# Tuning a minibinder against pseudouridine synthase C

The target is ribosomal large subunit pseudouridine synthase C from Treponemataceae, or one domain of it: MKDVPVLYEDTDILVINKPCGIPVQGGAGISVCITDILARQTGSPVFPVHRLDRDTAGILLVARNAAMASRLTRAVGSKDVIKRYTAICAGKPPRGEGCITLPVGKGRDRKPAETTYRLLEAVDGYSLLQAELGTGRTHQIRIHFASVDCPILADDKYGDFPLNRRVRRDHDIRKLQLAATEIVLPPGFGIPERFSIHLPPHMADCAAVLGFQPR

The starting binder has 65 residues: LSDDEDDEYDPDEEDKGPTITPRMVRKQFRRTLRLAAQDAESKGRPLTDEDLADAVEVVYLLLNQ

Co-folded model of the target and the binder:
């Protein structure tokens, strides 16, 4: 079981850089998940306080006890924590920034959702977008960017499947081009208030191949 | 717990709708309670009422994210 990169650690909190392709919580039939890896890596159980999709990479907060899990989960579920993502998408949005409010969910159980985005850079046929969550619905960013004709590259559920096959063949782009790249916490947790990462290797490689400026 | 289906990895869990069901509550509660019990055991102490209250709150908050 390979260790997960740790951005910050104390007795109550872990901040990690989750790799693409590993789910946060697992079950029977799963070889590894983040909570199992961190329990082995740190020697004690860890509590998830929010989630990233299996295929989404980037910054994840984790609690090391139930009391901190309660505090962090409450903070993440409020507007006090800012969660920023970076995506490499097909196409270009009509404006350099916007707010997508398409409800997310299944059938009549759809709930209000909000993703604010900013265009960081466009090249021919592709865009580098930053997203900030107003809500945290399942697959929200992936659904929202698809809904404005800017599907995330290598998204096997909401993406442009013919394009995904072409970029896989021509550029070896295989993994979801979405990562949680910055998180800002309120004061009071006794940890740094801002965590930022560079693009994960699979996204840095994609950006380079497609002609985006280095980041 | 006698219902092993609740422990199975469900790829659709990432794609769940916003409606919270009793099955979802039981599944998350089992996960969080196991973590709390394991943490107490690793520290050589009993599971307390405070641990349980915190676990219940985590379950509620995670499901409502």
């Amino acid at each position: 079981m390979k260790d997960v990169p740790v951005l910050y650690e104390d007795t109550d909190i872990l901040v990690i850089n989750k790799p693409c392709g590993i789910p946060v919580q697992g079950g029977a039939g799963i070889s590894v998940c983040i909570t199992d890896i961190l329990a082995r890596q740190t020697g004690s159980p860890v509590f998830p306080v929010h989630r990233l999709d299996r295929d989404t990479a980037g910054i994840l907060l984790v609690a090391r006890n139930a009391a901190m899990a309660s505090r962090l989960t409450r903070a993440v579920g409020s507007k006090d924590v800012i969660k920023r993502y970076t995506a490499i998408c097909a196409g270009k949005p009509p404006r350099g920034e916007g707010c997508i409010t398409l409800p997310v969910g299944k059938g009549r159980d759809r709930k209000p959702a909000e993703t604010t985005y900013r265009l960081l850079e466009a090249v021919d046929g592709y865009s580098l977008l930053q997203a900030e969550l107003g809500t945290g619905r399942t697959h929200q960013i992936r659904i929202h960017f698809a809904s404005v004709d800017c599907p995330i590259l290598a998204d096997d559920k909401y993406g442009d499947f013919p394009l995904n096959r072409r970029v896989r063949r021509d550029h070896d782009i295989r993994k979801l081009q979405l990562a949680a790249t910055e998180i800002v916490l309120p004061p009071g947790f006794g940890i740094p208030e801002r965590f930022s990462i560079h693009l994960p290797p699979h996204m840095a490689d994609c950006a380079a191949v497609l002609g985006f400026q280095p980041r | 717990l006698s219902d092993d289906e609740d422990d199975e990895y469900d790829p659709d869990e990432e794609d769940k709708g916003p409606t919270i069901t009793p099955r979802m509550v039981r599944k998350q509660f089992r996960r969080t309670l196991r973590l709390a019990a394991q943490d107490a055991e690793s520290k050589g102490r009993p599971l307390t009422d405070e641990d349980l209250a915190d676990a219940v709150e985590v379950v509620y908050l995670l499901l409502n994210q």

The binder's third and fourth helices lie against a target loop around Phe47 and Val49 and a helical stretch from Ala66 to Arg74. Its acidic N-terminal region and the loop that follows reach target loops near Ala28, Asp109 and Thr138.

All structures and outcomes here are computed; no binder was made or measured. Each trial mutates the incumbent, the best design so far, which at first is the starting binder.

## 1. Glu8Gln + Glu13Arg + Asp54His

Binder Glu8 and Glu13 graze target Ala28 and Arg51, respectively, while Asp54 in the binder's fourth helix rests against target Ala66 and Ala67. Do these mutations make a better or a worse binder?

Neither; it is predicted to stay comparable, and the incumbent remains. The new His54 adds contact with target Ser70, but binder Gln8 has no lasting partner and binder Arg13 puts positive charge near target Lys106. Small gains and costs may cancel.

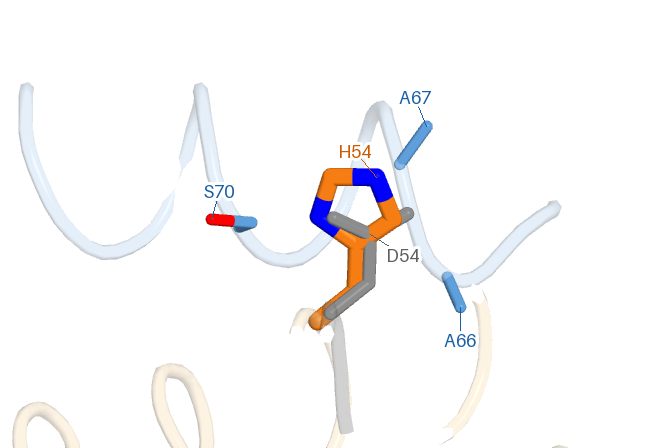
Asp54His, with the old side chain gray, the new one orange, and target Ala66, Ala67 and Ser70 blue. Each close-up shows one of several predicted models, with close polar atoms joined by dashes; a bond that most other predictions lack is treated as absent in the text.

## 2. Glu8Leu + Glu14Asp + Asp39Gln

Binder Glu8 brushes target Ala28, and binder Asp39 lies against target Phe47. Binder Glu14 sits near the target's like-charged Asp53 and makes a backbone hydrogen bond with its Thr138. Are these mutations tolerated without loss of affinity?

No, predicted affinity falls. Binder positions 8 and 14 behave as before, so the charge repulsion persists. The new Gln39 turns from target Phe47 toward Pro45, Asn65 and the Arg64 backbone, while binder Thr32 meets the ring. This may be a poor exchange.

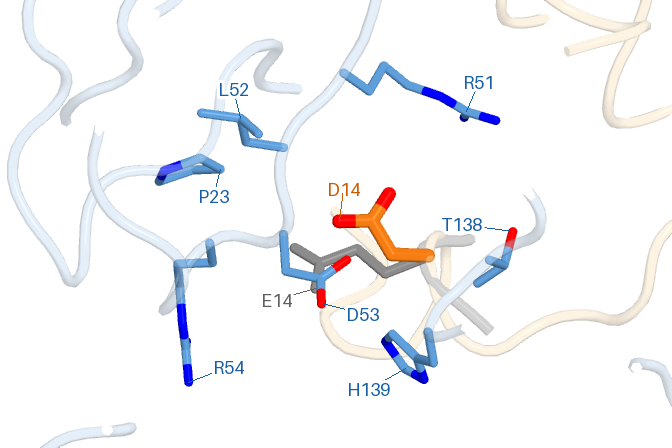
Glu14Asp beside target Arg51, Asp53 and Thr138.

## 3. Thr32Val + Leu35Ala + Lys43Tyr

All three sit in the binder's third helix. Leu35 packs against target Val46 and Phe47, Thr32 skims that same ring, and Lys43 just reaches target Arg64 and Asn65. What do the mutations do to binding?

Predicted binding becomes far weaker, and the binder cannot be placed reliably. Alanine removes most of leucine's hydrophobic surface, a plausible cause, although the other mutations may contribute.

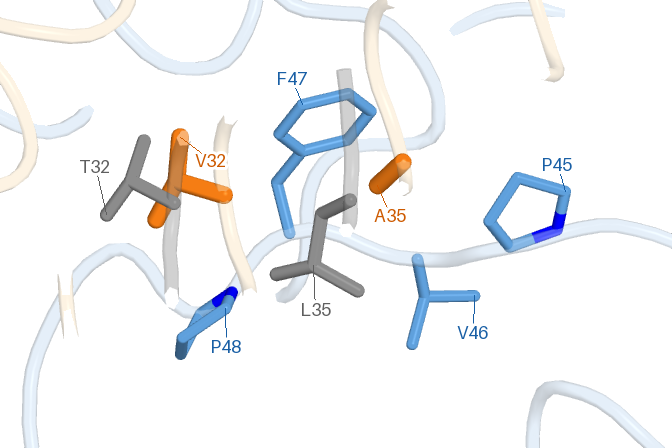
Leu35Ala and Thr32Val near target Pro45, Val46, Phe47 and Pro48.

## 4. Pro18Phe + Gln38Met

Pro18, in a binder loop, touches target Asp109 and Lys111, and third-helix Gln38 touches target Pro45. Does this pair improve or worsen the binder?

It is predicted to worsen it. The new Phe18 reaches target Val104, Gly105, Lys111 and Arg137, while binder Met38 stays on target Pro45. These contacts do not explain the loss, and neither mutation can be blamed alone.

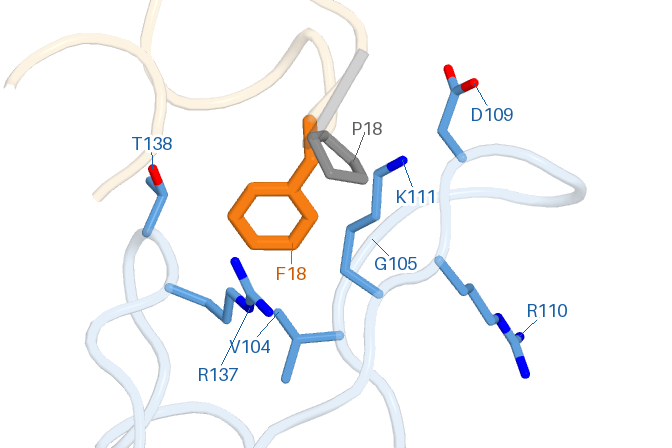
Pro18Phe among target Val104, Gly105, Asp109, Lys111 and Arg137.

## 5. Glu13Gln + Arg31Met + Gln65Val

Binder Glu13 grazes target Arg51, and binder Arg31 leans on target Gln25. The binder's last residue, Gln65, hydrogen-bonds to the backbone of target Val49 and contacts neighboring His50. Does affinity survive these mutations?

No, computed affinity drops sharply, with no dependable binding arrangement. Methionine and valine both remove hydrogen-bonding groups from the interface, which might matter, but the cause is unresolved.

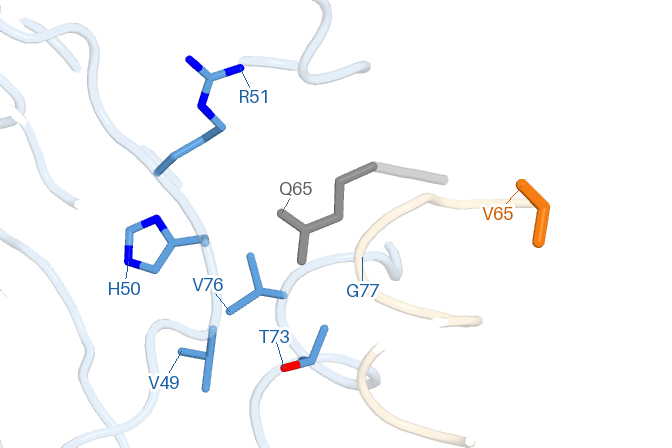
Gln65Val laid onto the earlier design's pose, near target Val49, His50 and Thr73.

## 6. Lys16Asp + Pro18Tyr + Lys43Gln

Binder Lys16 has no stable contact, binder Pro18 meets target Asp109 and Lys111, and binder Lys43 brushes target Arg64 and Asn65. How does binding respond?

It weakens in the model, and the binder shifts. Its Asp16 meets target Lys106, and its Tyr18 contacts target Val104, Gly105 and Arg137 while hydrogen-bonding to the Thr138 backbone. Binder Asp54 leaves target Ala67. The new contacts may not repay the cost of repositioning.

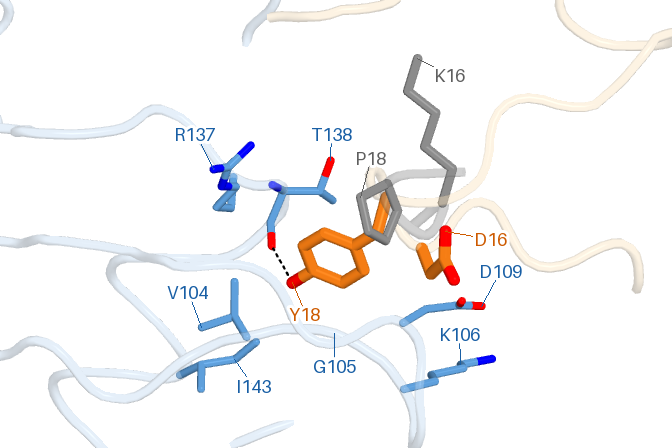
Pro18Tyr and Lys16Asp with target Val104, Lys106, Arg137 and Thr138.

## 7. Glu8Ala + Glu14Tyr + Leu62Asn

Binder Glu8 skims target Ala28, and binder Glu14 lies by target Asp53 and Thr138. Leu62, in the binder's fourth helix, nestles against target Val49 and Thr73. Is the mutant a better or a worse binder?

A far worse one, by prediction, with no convincing placement. Polar asparagine probably substitutes poorly for leucine against valine, though the bulky new tyrosine could also interfere.

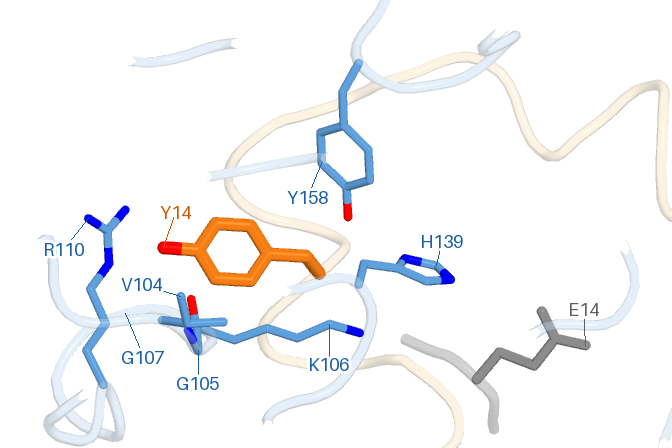
Glu14Tyr laid onto the earlier design's pose, near target Lys106, His139 and Tyr158.

## 8. Tyr9Arg + Gln38Met + Leu62Ala

Binder loop residue Tyr9 rests on target Pro23 and Ile30 and shares a backbone hydrogen bond with target Ala28. Binder Gln38 meets target Pro45, and binder Leu62 meets target Val49 and Thr73. Are these mutations tolerated?

No, much of the predicted affinity is lost, and the binder's position becomes uncertain. Losing hydrophobic surface at binder positions 9 and 62 is a likely reason, but their shares cannot be separated.

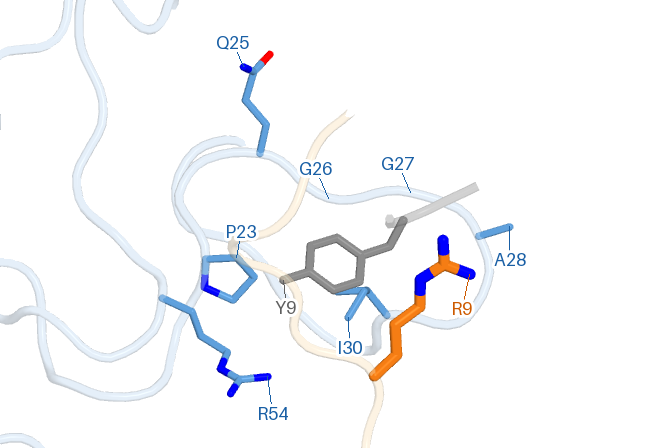
Tyr9Arg laid onto the earlier design's pose, near target Pro23, Ala28 and Ile30.

## 9. Lys16Gln + Lys27Arg + Asp54Asn

Binder Lys16 and Lys27, in the second and third helices, lack steady partners. Binder Asp54 sits against target Ala66 and Ala67. What consequence do the mutations have for binding?

Predicted binding becomes stronger, and all three pass into the new incumbent. Binder Gln16 hydrogen-bonds to target Thr138, and binder Asn54 adds target Ser70. As the binder shifts, its Asp10 forms a salt bridge with target Lys157 and its Pro11 meets target Pro23 and Ile30. Binder Arg27 remains unengaged, so the two neutral amides seem the likelier contributors.

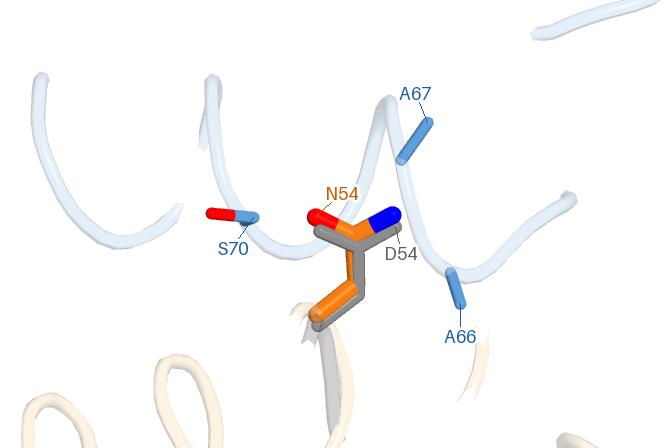
Asp54Asn beside target Ala66, Ala67 and Ser70.

## 10. Pro18Phe + Ala36Phe

Binder Pro18 still touches target Asp109 and Lys111, while third-helix Ala36 offers only a methyl group to target Phe47. Do two phenylalanines make the binder better or worse?

Better, the model predicts, and both are carried forward. Binder Phe18 settles against target Val104, Gly105 and Ile143, and binder Phe36 spans target Phe47 and Ala66. The binder moves, releasing its Pro11 contacts, while its Asn54 and Glu57 gain contacts with target Arg74.

Both rings plausibly bury nonpolar surface. Since Pro18Phe also appears in unsuccessful trial 4, its value may depend on the surrounding sequence, or its companion mutation may decide each result.

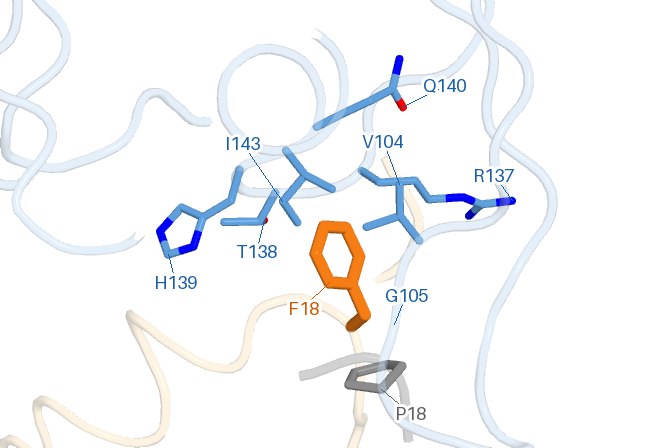
Pro18Phe, with the old binder laid onto the new pose, near target Val104, Gly105 and Ile143.

## 11. Asp7Asn + Asp39Asn + Leu62Glu

Binder Asp7 pairs backbone to backbone with target Ala28. Binder Asp39 contacts target Phe47, Asn65 and Ala66, and binder Leu62 now lies on target Val49 and His50. Can these change without loss of affinity?

No, modelled affinity falls steeply. In the shifted complex, binder Asn7 disengages, binder Asn39 turns toward target Pro45, and binder Glu62 only grazes target Pro48 and Thr73. Charge is probably unwelcome where leucine packed, consistent with the large losses in trials 7 and 8.

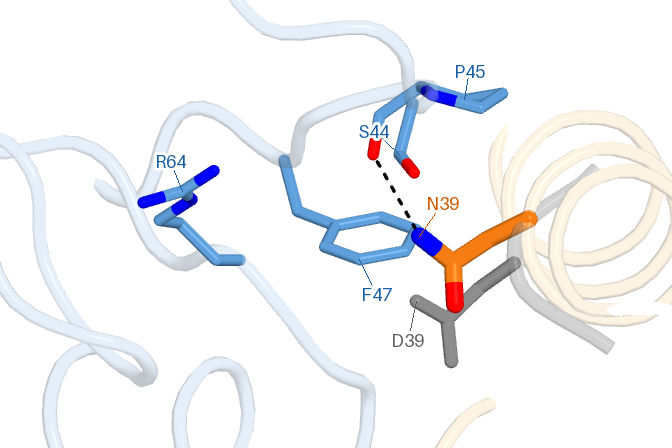
Asp39Asn, with the old binder laid onto the new pose, near target Pro45, Phe47 and Arg64.

## 12. Arg27Lys + Phe36Tyr

Binder Arg27 has no regular partner, and binder Phe36 covers target Phe47 and Ala66. What effect does this pair have on binding?

Essentially none is predicted, so the incumbent stays. Binder Tyr36 keeps the ring contacts and adds hydrogen bonds to target Ser70 and the Ala66 backbone, while binder Lys27 stays free. The new bonds may only compensate for taking the hydroxyl out of water.

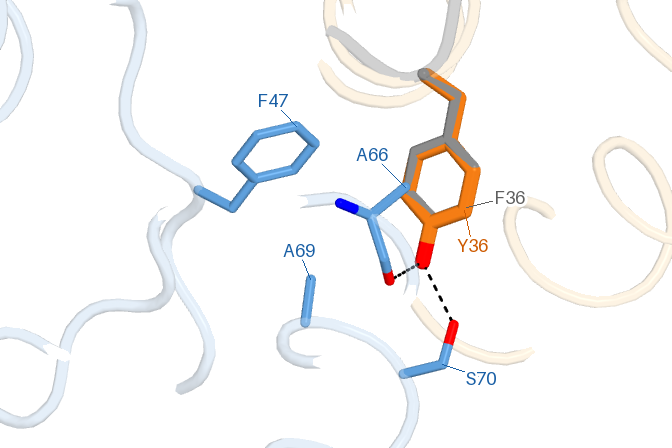
Phe36Tyr with target Phe47, Ala66, Ala69 and Ser70.

## 13. Asp15Gln + Leu35Ile

Second-helix Asp15 lightly touches target His139 and Lys157, and binder Leu35 presses on target Phe47. Do these mutations yield a better or a worse binder?

A much worse one is predicted. Binder Ile35 still meets target Phe47, and binder Gln15 brushes target Ile30. However, the binder shifts, separating its Phe18 from target Val104 and its Asp39 from target Asn65 and Ala66. Isoleucine branches closer to the backbone and may seat the helix differently; removing a negative charge near target Lys157 could also matter.

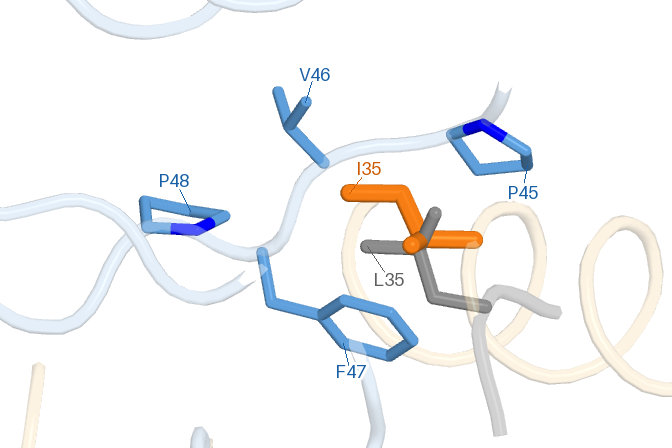
Leu35Ile near target Val46, Phe47 and Pro48.

## 14. Glu57Asp + Gln65Val

Fourth-helix Glu57 forms a salt bridge with target Arg74, and binder Gln65 engages target Val49 and His50. Is affinity preserved?

No, computed affinity declines. Binder Asp57 only skims target Thr73, and binder Val65 just reaches target Lys111 and Arg137. The binder shifts, and its Leu61 also leaves target Arg74. Aspartate may be too short to hold the salt bridge, though valine's effect is not isolated.

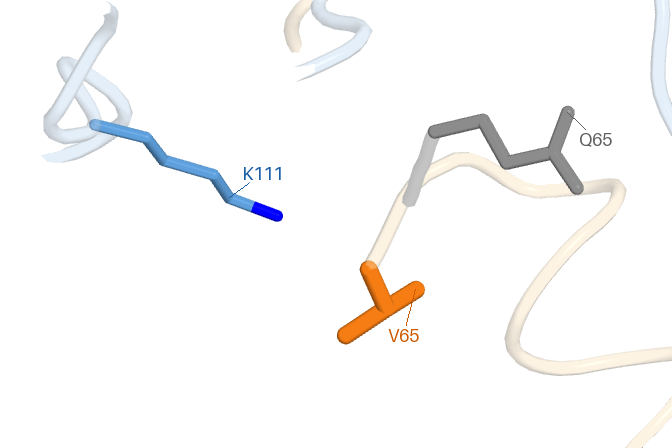
Gln65Val, with the old binder laid onto the new pose, near target Lys111.

## 15. Tyr9His + Gln65Asn

Binder Tyr9 now only brushes target Gly27, Ala28, Gly29 and Arg54. Binder Gln65 bonds to the target's Val49 backbone and touches its His50. What happens to binding?

It is predicted to stay about the same, and the incumbent is kept. Binder His9 rests on target Ala28, while binder Asn65 makes only glancing contacts with target Arg51, Gly77 and Gly136. The terminal hydrogen bond therefore seems dispensable, unless histidine offsets its loss.

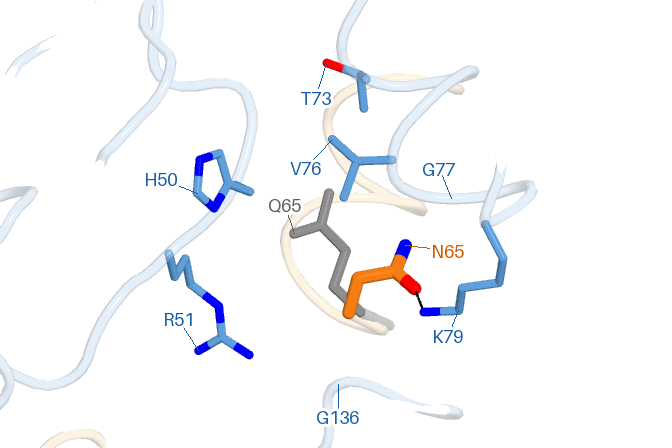
Gln65Asn among target His50, Arg51, Gly77 and Gly136.

## 16. Leu35Pro + Glu57Ser + Leu63His

Binder Leu35 contacts target Phe47, binder Glu57 pairs with target Arg74, and binder Leu63 grazes target Arg51. Is the resulting binder better or worse?

Far worse in prediction, with no trustworthy bound position. Proline probably disrupts the binder's third helix, and serine cannot form the salt bridge.

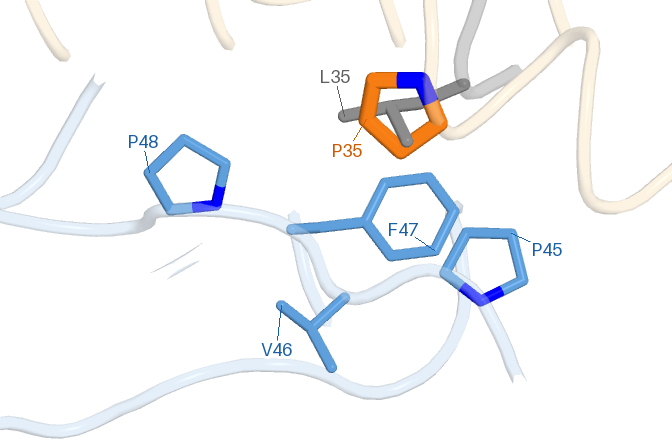
Leu35Pro beside target Pro45, Val46, Phe47 and Pro48.

## What this target wants

The best design comes from trial 10 and carries Lys16Gln + Pro18Phe + Lys27Arg + Ala36Phe + Asp54Asn: LSDDEDDEYDPDEEDQGFTITPRMVRRQFRRTLRLFAQDAESKGRPLTDEDLANAVEVVYLLLNQ

It is predicted to bind far better than the starting binder, with a confidently modelled interface.

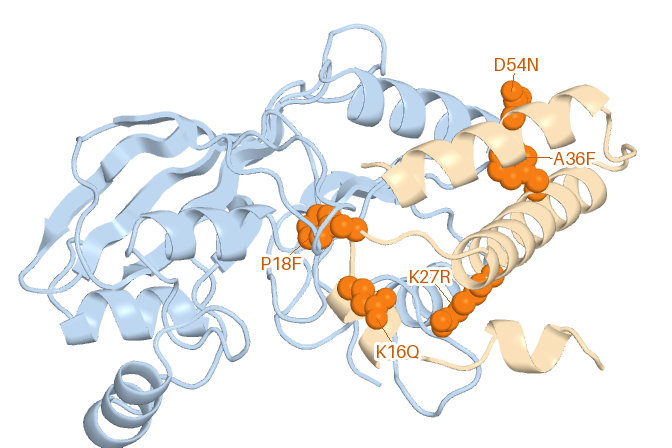
The final complex, with the target pale blue, the binder pale orange, and side chains that differ from the start as orange spheres.

The predictions favor a hydrophobic center, with binder Leu35 and an aromatic residue at position 36 against target Phe47, and binder Leu62 against target Val49 and His50. Alongside it, binder Asn54, Glu57 and Leu61 hold target Arg74 through a hydrogen bond, a salt bridge and packing. The favored design also keeps binder Asp39 by target Phe47 and binder Gln28 and Arg31 by target Gln25. With its other mutations, including neutral Gln16, it accommodates Phe18 against target Val104 and Ile143.

Conservative changes appear tolerable at binder positions 9, 27, 36 and 65. The predictions argue against replacing binder Leu35, even with isoleucine, putting a small or polar residue at position 62, or shortening Glu57. Because every trial combines mutations, these preferences remain inferences.